# Recognizing a Basic, Partly Nonpolar Surface on an Acyl-CoA Thioester Hydrolase

A surface that mixes positive charges with nonpolar side chains poses a double problem: a partner must cover the nonpolar groups without stranding the charges away from water or a counterion. This site on the acyl-CoA thioester hydrolase from Ekhidna was such a surface, built mostly from strands, with arginines and lysines set among methionine, phenylalanine and leucine.

Target sequence: MKIFENKITVTKDHLDFNDHVNNLVYMQWALDISREHWLSEINEEINEDYFWMVRSHHVEYEKQAFLGDEIIVKTYVEGYRGPFSNRIVKIFKGEELLVQVKTNWCLIDRETQKLKRVPEEIQILFK

Starting nanobody (VHH): QVQLQESGGGLVQAGGSLTLSCAVSGLTLDNYLMGWFRQAPGKEREFVAAIEWFIGLTYYTDSVKGRFTISRDNAKNTVFLQMNSLKPEDTAVYYCAALDLGPSVDIDSAEAYDYWGQGTQVTVSS

This is the structural model for those sequences.
């Protein structure tokens, strides 16, 4: 299981009216790191051949974040089934879990626009 | 205990319309694709249309595009095939089928489908 991470400092642009990080911003961070992780492992041929569509998100908000907080976002692929991939994103301040996102993705062939079984060569990159 | 039950077939004049239904019991469809196949006498079953259950992605064979619409009702666990502008060459037994998307995404291949209904006859008179 390959863990990918990045760091974010909370700025005013991340905050809602009540000076907490906006719940939609956590989702944006989750989508951003998921794309970064994908692009970090694939080559141009894979990128030209396939794209992912979201089937579902499950989000659990445990704690809030505030201006100036130092955030660590971690992600990994939990598993594959046919065209489906389950990705976990966990968002931390220090060791404190703030938000967890579980996203089910499906793989689409760009040319045919049909569902594509996740090739073994892709699965290996994220194990 | 998995059952697919087709209904709605019958005799119709060319240019007419029919709606086929397929009620599914004993199966949770979240990771399935539901398909319609048809078989004319002396021919192999051919793919007509399919719908991926969760997102609702749809697929059609070329000869029915623009005339047939596949849809589903999540609450009733039922898939529908609306057939408009029917032609005599649409005459066939129509089969509902379910494909587990885990092992295969070969939506056009009858061999890939795990469960099948008994079929319903559609006859289009000239």

Residues are numbered sequentially along each chain, not by an antibody scheme. Every structure and outcome here reflects a computed view of the interface rather than a laboratory measurement. A script chose the mutations, and each design was built on and compared with the current lead.

## CDR3 and the patch around target Phe84

After the binder mutation Gly102→Ile, predicted binding was far better than that of the starting design, which could not be placed reliably on the target. The new CDR3 isoleucine lay against target Arg81 and Phe84, and its backbone hydrogen-bonded to target Arg117. A branched hydrocarbon suits both an aromatic ring and the aliphatic stem of an arginine, and replacing glycine may also have steadied the loop. This design became the current lead.

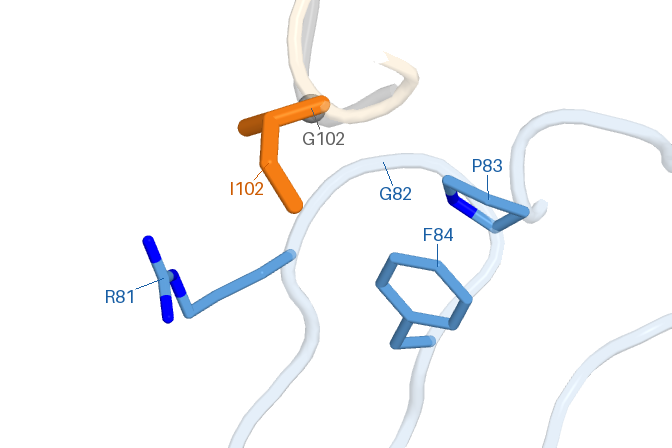
Gly102→Ile beside target Arg81, Pro83 and Phe84, with the old residue in gray, the new one in orange and target residues in blue. Each close-up shows one of several predicted models, with close polar atoms joined by dashes; the discussion ignores those that don't recur across predictions.

The Leu101→Tyr substitution, at the neighboring CDR3 position, sharply reduced predicted affinity. Leucine had rested on target Phe84 and Leu115, whereas the variant had no dependable binding mode. A longer, rigid ring tipped with a hydroxyl probably fitted this nonpolar patch poorly, and leucine was kept.

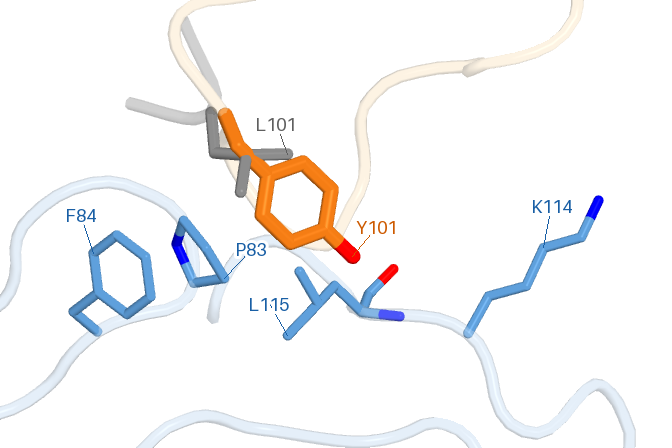
Leu101→Tyr laid onto the earlier pose, near target Phe84, Lys114 and Leu115.

## The loops between target Arg55 and Leu115

Binding after Asp30→Tyr, in CDR1, was predicted to be much weaker. Asp30 had hydrogen-bonded through its backbone to target Arg55, and no convincing complex emerged for the variant. Tyrosine offers the same backbone groups, so that contact did not explain the loss. The current lead stood.

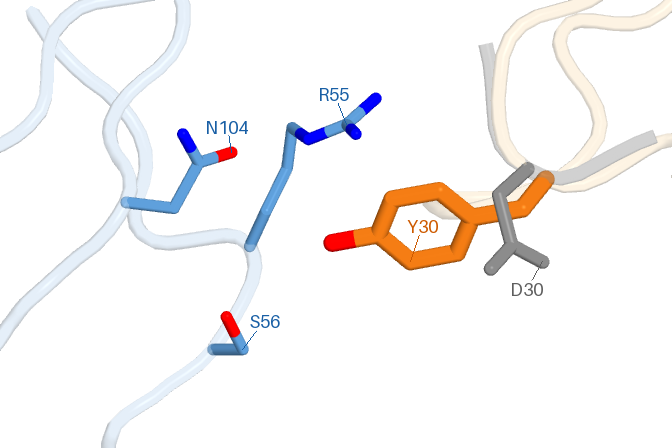
Asp30→Tyr superimposed on the earlier pose, with target Arg55, Ser56 and Asn104.

With Glu52→Trp/Ile102→Gln/Val105→Trp, the binder's modelled hold on the target loosened greatly. In CDR2, Glu52 had formed a salt bridge with target Arg55 and touched Leu115. In CDR3, Ile102 had covered target Arg81 and Phe84, while Val105 sat against target Pro83, Leu115 and Arg117. The variant found no settled position and was dropped. Lost charge, added polarity and added bulk were all plausible causes, but they could not be separated.

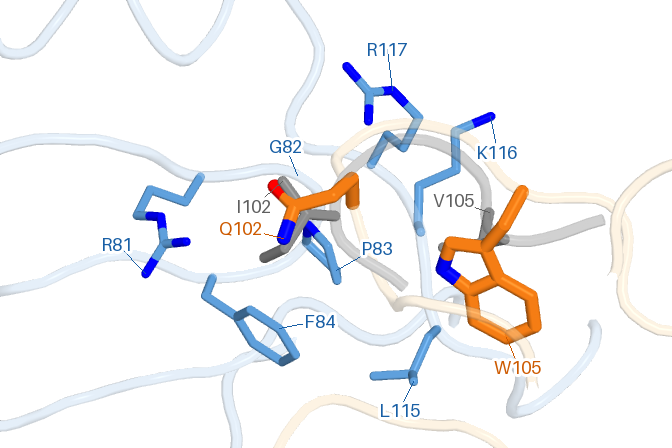
Val105→Trp and Ile102→Gln laid onto the earlier pose, among target Arg81, Pro83, Phe84, Leu115 and Arg117.

Versus the current lead, Asp30→Tyr/Leu101→Tyr was predicted to bind far worse. No reliable arrangement replaced the one in which binder Asp30 met target Arg55 and binder Leu101 met target Phe84 and Leu115. Each mutation had already fared badly alone in this background, and neither compensated for the other.

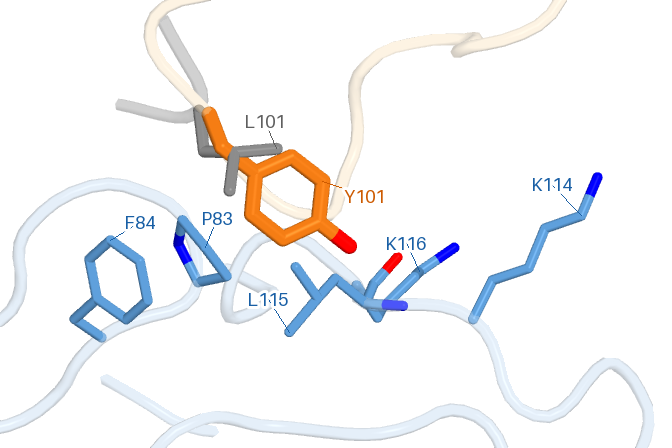
Leu101→Tyr from the double mutant, overlaid on the earlier pose beside target Phe84, Leu115 and Lys116.

With Ile102→Gln/Val105→Phe installed, the nanobody was a far inferior binder in the prediction. These CDR3 residues had together covered target Arg81, Pro83, Phe84, Leu115 and Arg117, but the variant's placement was too uncertain to assign contacts. An amide is costly to bury without partners, and a phenyl ring needs more room than valine. Either could have been responsible, and neither was carried forward.

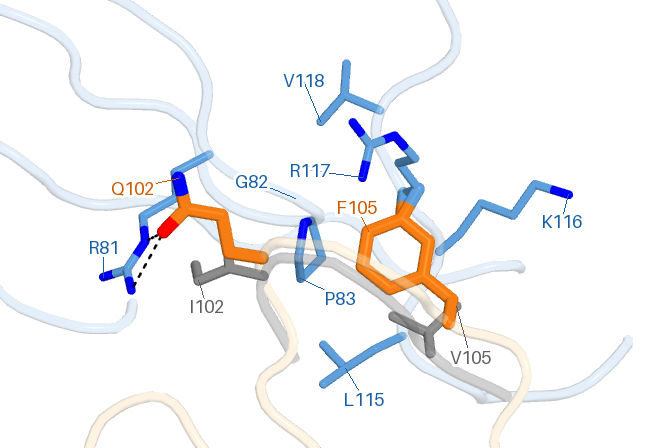
Val105→Phe and Ile102→Gln with target Arg81, Pro83, Leu115 and Arg117.

## CDR1, CDR2 and the target's arginines

Predicted binding after Asn31→Tyr/Glu52→Leu was worse than that of the current lead. In CDR1, Asn31 had hydrogen-bonded to target Arg55 and leaned on Phe84; tyrosine touched both but made no hydrogen bond. In CDR2, Leu52 kept the contact with target Leu115 and gave up the salt bridge to Arg55. Trading polar interactions around a guanidinium group for simple packing probably accounted for the decline, though each mutation's share was unknown.

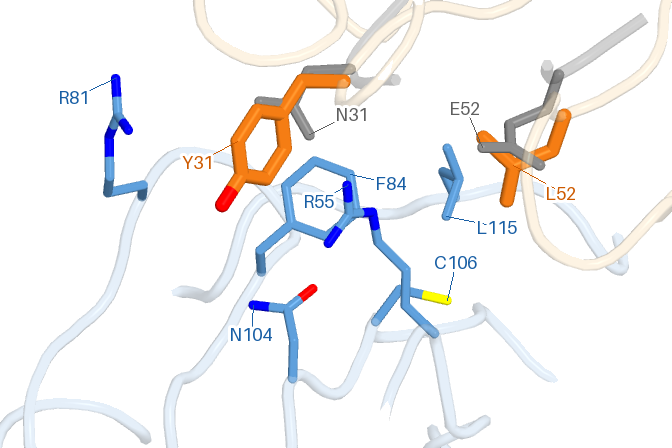
Asn31→Tyr/Glu52→Leu near target Arg55, Phe84 and Leu115.

The Asn31→Asp/Ile55→Met substitutions enhanced predicted affinity. Binder Asp31 stayed against target Phe84 and replaced the neutral amide's hydrogen bond with salt bridges to target Arg55 and Arg81. In CDR2, the binder's Met55 still lay along the target's Arg55, but reached target Cys106 where isoleucine had touched Met53. A carboxylate complements neighboring arginines, and a flexible thioether adapts to an uneven surface, so either mutation may have helped. Both entered the current lead.

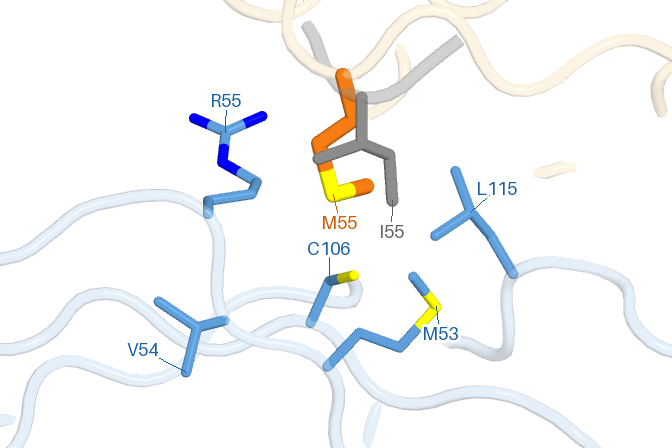
Binder Ile55→Met beside target Met53, Arg55 and Cys106.

## CDR3 along target Lys114 to Arg117

Binding after Pro103→Gly was predicted to be about the same. The CDR3 proline had made a backbone hydrogen bond to target Arg117, which glycine only grazed, and binder Val105 also lost its packing against that arginine. These particular contacts therefore seemed to contribute little. With no clear gain, the current lead retained proline.

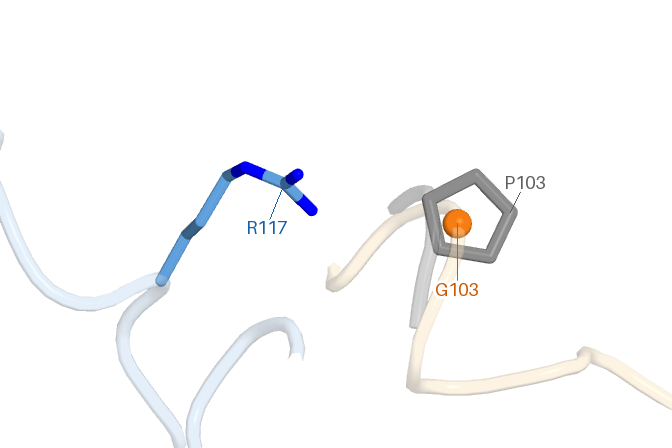
Pro103→Gly next to target Arg117.

With Val105→Tyr/Asp108→Tyr, the computed hold on the target slackened markedly, and no trustworthy complex remained. Binder Val105 had fitted against target Pro83, Leu115 and Arg117, and binder Asp108 had paired with target Lys114. Crowding at the first position and loss of the salt bridge at the second were both reasonable explanations. Every aromatic tried at binder position 105 had fared badly, but always alongside other mutations.

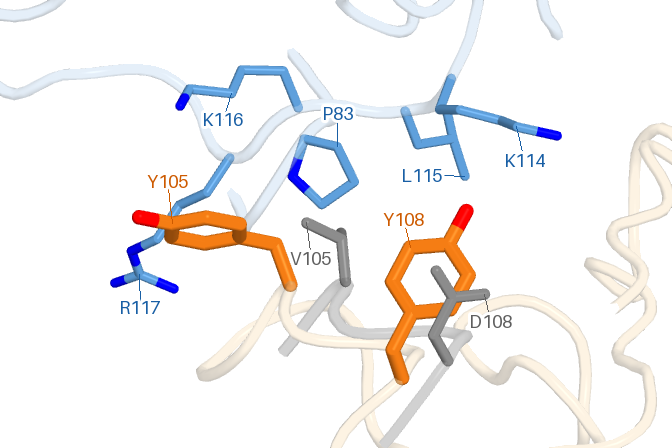
Val105→Tyr/Asp108→Tyr with target Pro83, Lys114, Leu115 and Arg117.

## The surroundings of target Arg81 and Phe84

Against the current lead, Asp31→Ser/Leu101→Asn was expected to bind much worse, and its orientation on the target was unresolved. Serine removed the binder's charge that had engaged target Arg55 and Arg81. Asparagine put a polar amide where leucine had covered target Phe84 and Leu115. The design thus gave up both electrostatic and nonpolar complementarity, and either loss might have sufficed.

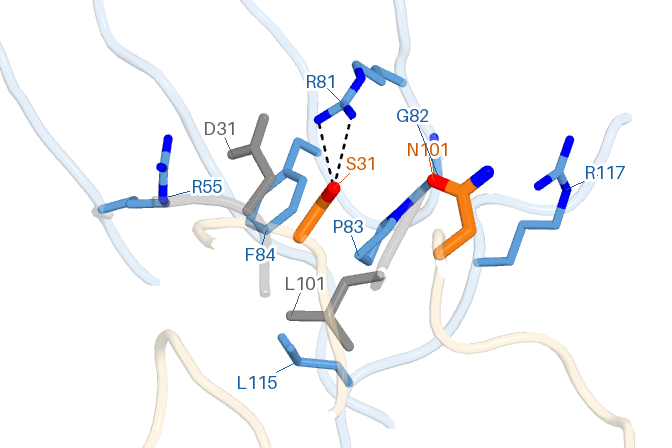
Asp31→Ser/Leu101→Asn among target Arg55, Arg81, Phe84 and Leu115.

With Leu101→Tyr installed on the lead that now carried Asp31 and Met55, the predicted result was again a far inferior binder. Leucine's packing against target Phe84 and Leu115 gave way to an ill-defined complex. Gains elsewhere had not made tyrosine acceptable, which suggested a local requirement of shape or polarity.

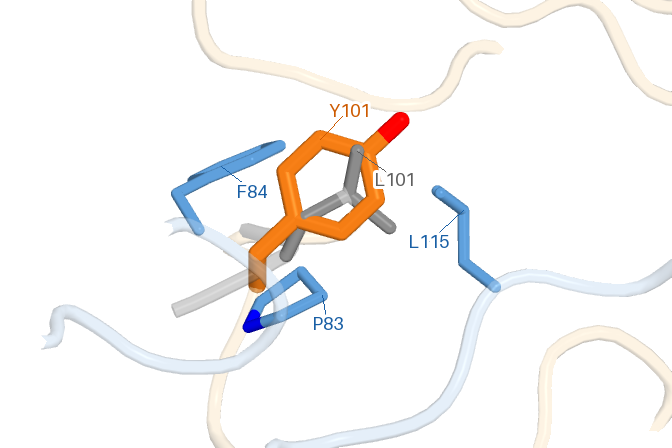
Leu101→Tyr placed on the earlier pose, against target Pro83, Phe84 and Leu115.

After Ile102→Phe, modelled binding was far worse than that of the current lead. The binder's phenylalanine kept the contact with target Arg81 and the backbone hydrogen bond to Arg117, but no longer lay against Phe84. Binder Asp31 also left target Phe84, and binder Glu52 lost its salt bridge to target Arg55. New packing of Glu52 on target Leu115 and of binder Val105 on target Lys116 did not compensate. Hydrophobicity alone was apparently insufficient here, and the flat ring may have shifted the wider interface.

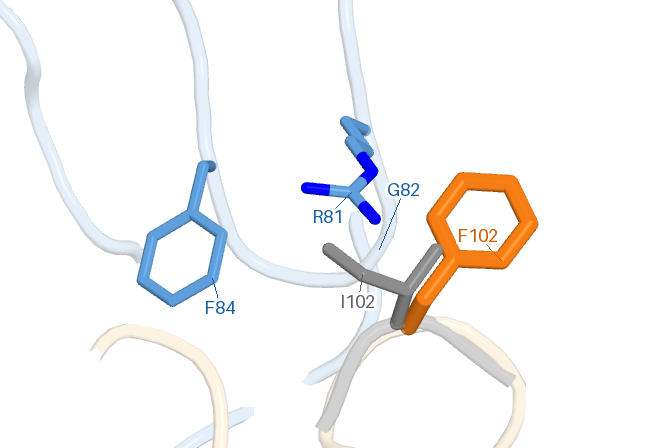
Ile102→Phe beside target Arg81, Gly82 and Phe84.

## The strand from target Met53 to Ser56

The binder's Met55→Lys substitution greatly reduced predicted affinity. Methionine had nestled against target Arg55 and Cys106, while the lysine variant could not be positioned with confidence. Both side chains are long and flexible, so the likely fault was a positive charge brought close to the target's arginine. Methionine stayed.

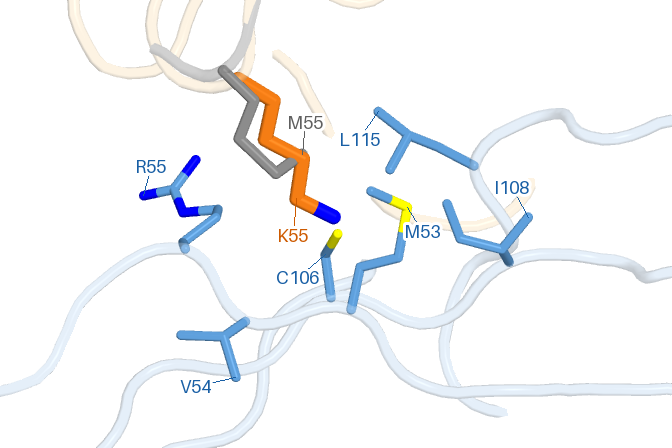
Binder Met55→Lys laid onto the earlier pose, near target Met53, Arg55 and Cys106.

Binding after Glu52→Thr/Ser104→Gly/Ile107→Ala was computed to be much weaker, with no credible docking geometry. Binder Glu52 had paired with target Arg55, Ser104 had only brushed target Arg117, and Ile107 had rested on target Lys114. The mutations removed a charge, probably loosened CDR3 and trimmed a nonpolar side chain, so no single cause could be assigned.

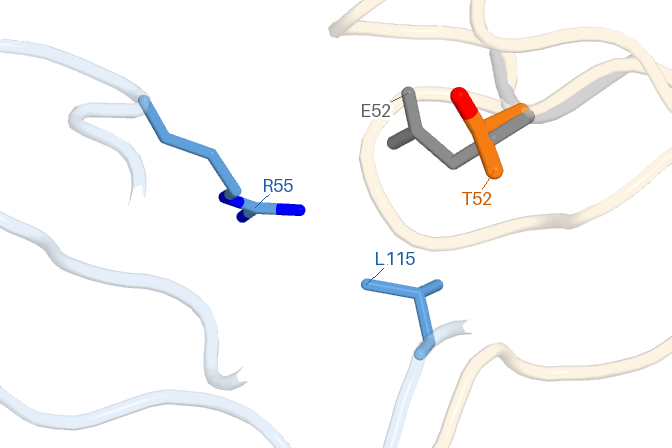
Glu52→Thr superimposed on the earlier pose, with target Arg55 and Leu115.

With Leu57→Ser, the binder's predicted hold loosened. This CDR2 leucine had only skimmed target Met53 and Ile108, and serine made no persistent contact. The salt bridge between binder Glu52 and target Arg55 also disappeared, suggesting that a marginal residue could help position the rest of its loop. Leucine was retained.

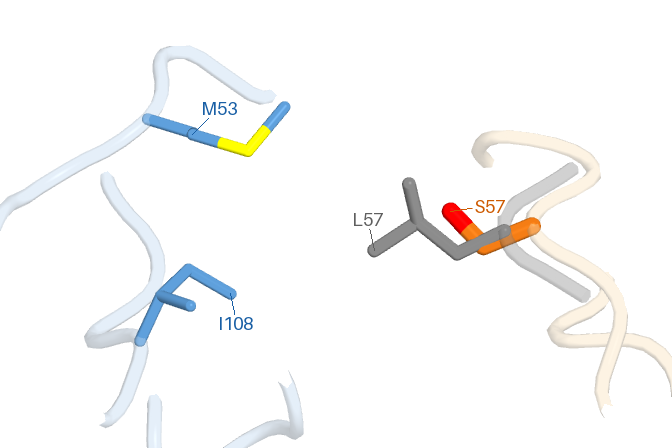
Leu57→Ser near target Met53 and Ile108.

Versus the current lead, Asp30→Tyr/Phe54→Ser/Pro103→Gln was predicted to bind better, and it became the new lead. Binder Tyr30 kept the backbone hydrogen bond to target Arg55, packed against that residue and hydrogen-bonded to target Ser56. In CDR2, Phe54 had covered those same target residues, whereas the smaller Ser54 hydrogen-bonded to Arg55. Binder Gln103 lost proline's backbone bond and scarcely reached target Arg117. Elsewhere, binder Leu57 settled on target Met53 and binder Tyr59 on target Leu115, while Glu52 lost its salt bridge and Val105 its contact with target Arg117.

Asp30→Tyr alone had been strongly unfavorable. One reading was that shrinking Phe54 cleared room for the tyrosine ring. That pair was never isolated, however, and the background had meanwhile acquired Asp31 and Met55.

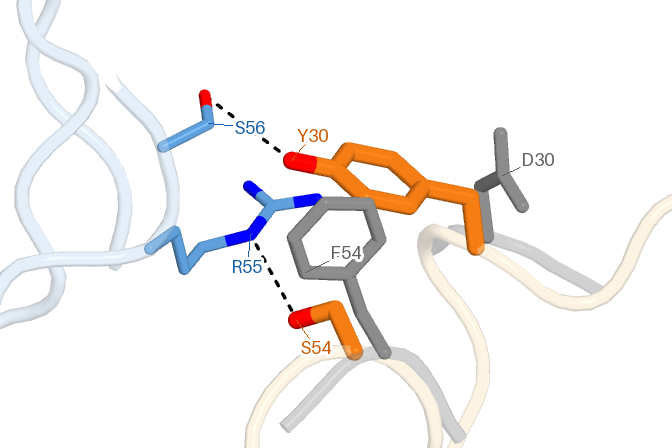
Asp30→Tyr and Phe54→Ser beside target Arg55 and Ser56.

## The interface as a whole

That design was the best overall, with predicted binding far better than at the start and a confidently modelled interface. It carried Asp30→Tyr/Asn31→Asp/Phe54→Ser/Ile55→Met/Gly102→Ile/Pro103→Gln.

Final sequence: QVQLQESGGGLVQAGGSLTLSCAVSGLTLYDYLMGWFRQAPGKEREFVAAIEWSMGLTYYTDSVKGRFTISRDNAKNTVFLQMNSLKPEDTAVYYCAALDLIQSVDIDSAEAYDYWGQGTQVTVSS

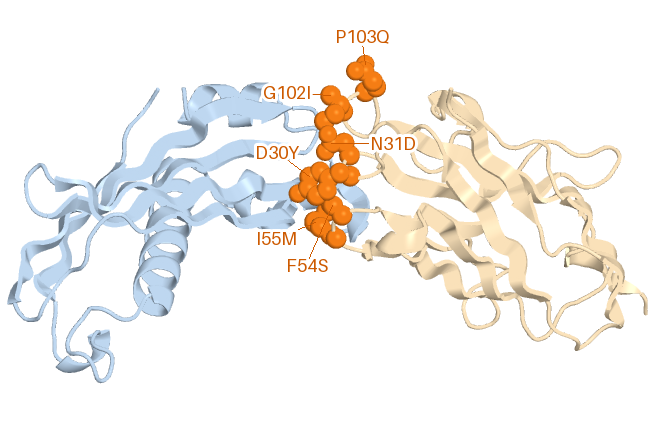
The final complex, with the target in pale blue, the binder in pale orange and side chains that differ from the start as orange spheres.

The predictions favored a binder with aliphatic CDR3 side chains over the target's Arg81, Pro83, Phe84 and Leu115. The evidence was clearest for binder Ile102, which far outperformed glycine and phenylalanine, and for Leu101, which far outperformed tyrosine. Support for Val105, and for Ile107 and the acidic Asp108 at target Lys114, came only from contacts and combined mutations. Binder Tyr59, never varied, hydrogen-bonded to the backbone of target Gln113 and lay against Lys114 and Leu115.

Around target Arg55, the predictions favored a mix of polar partners and packing: a carboxylate at binder position 31, methionine at 55, leucine at 57, and tyrosine at 30 in company with a small serine at 54. The Glu52 salt bridge and the backbone bond at position 103 could be given up in some settings. The changes to avoid were aromatic rings in place of the aliphatic residues at binder positions 101, 102 and probably 105, a positive charge at 55 and, on less direct evidence, polar amides against target Phe84.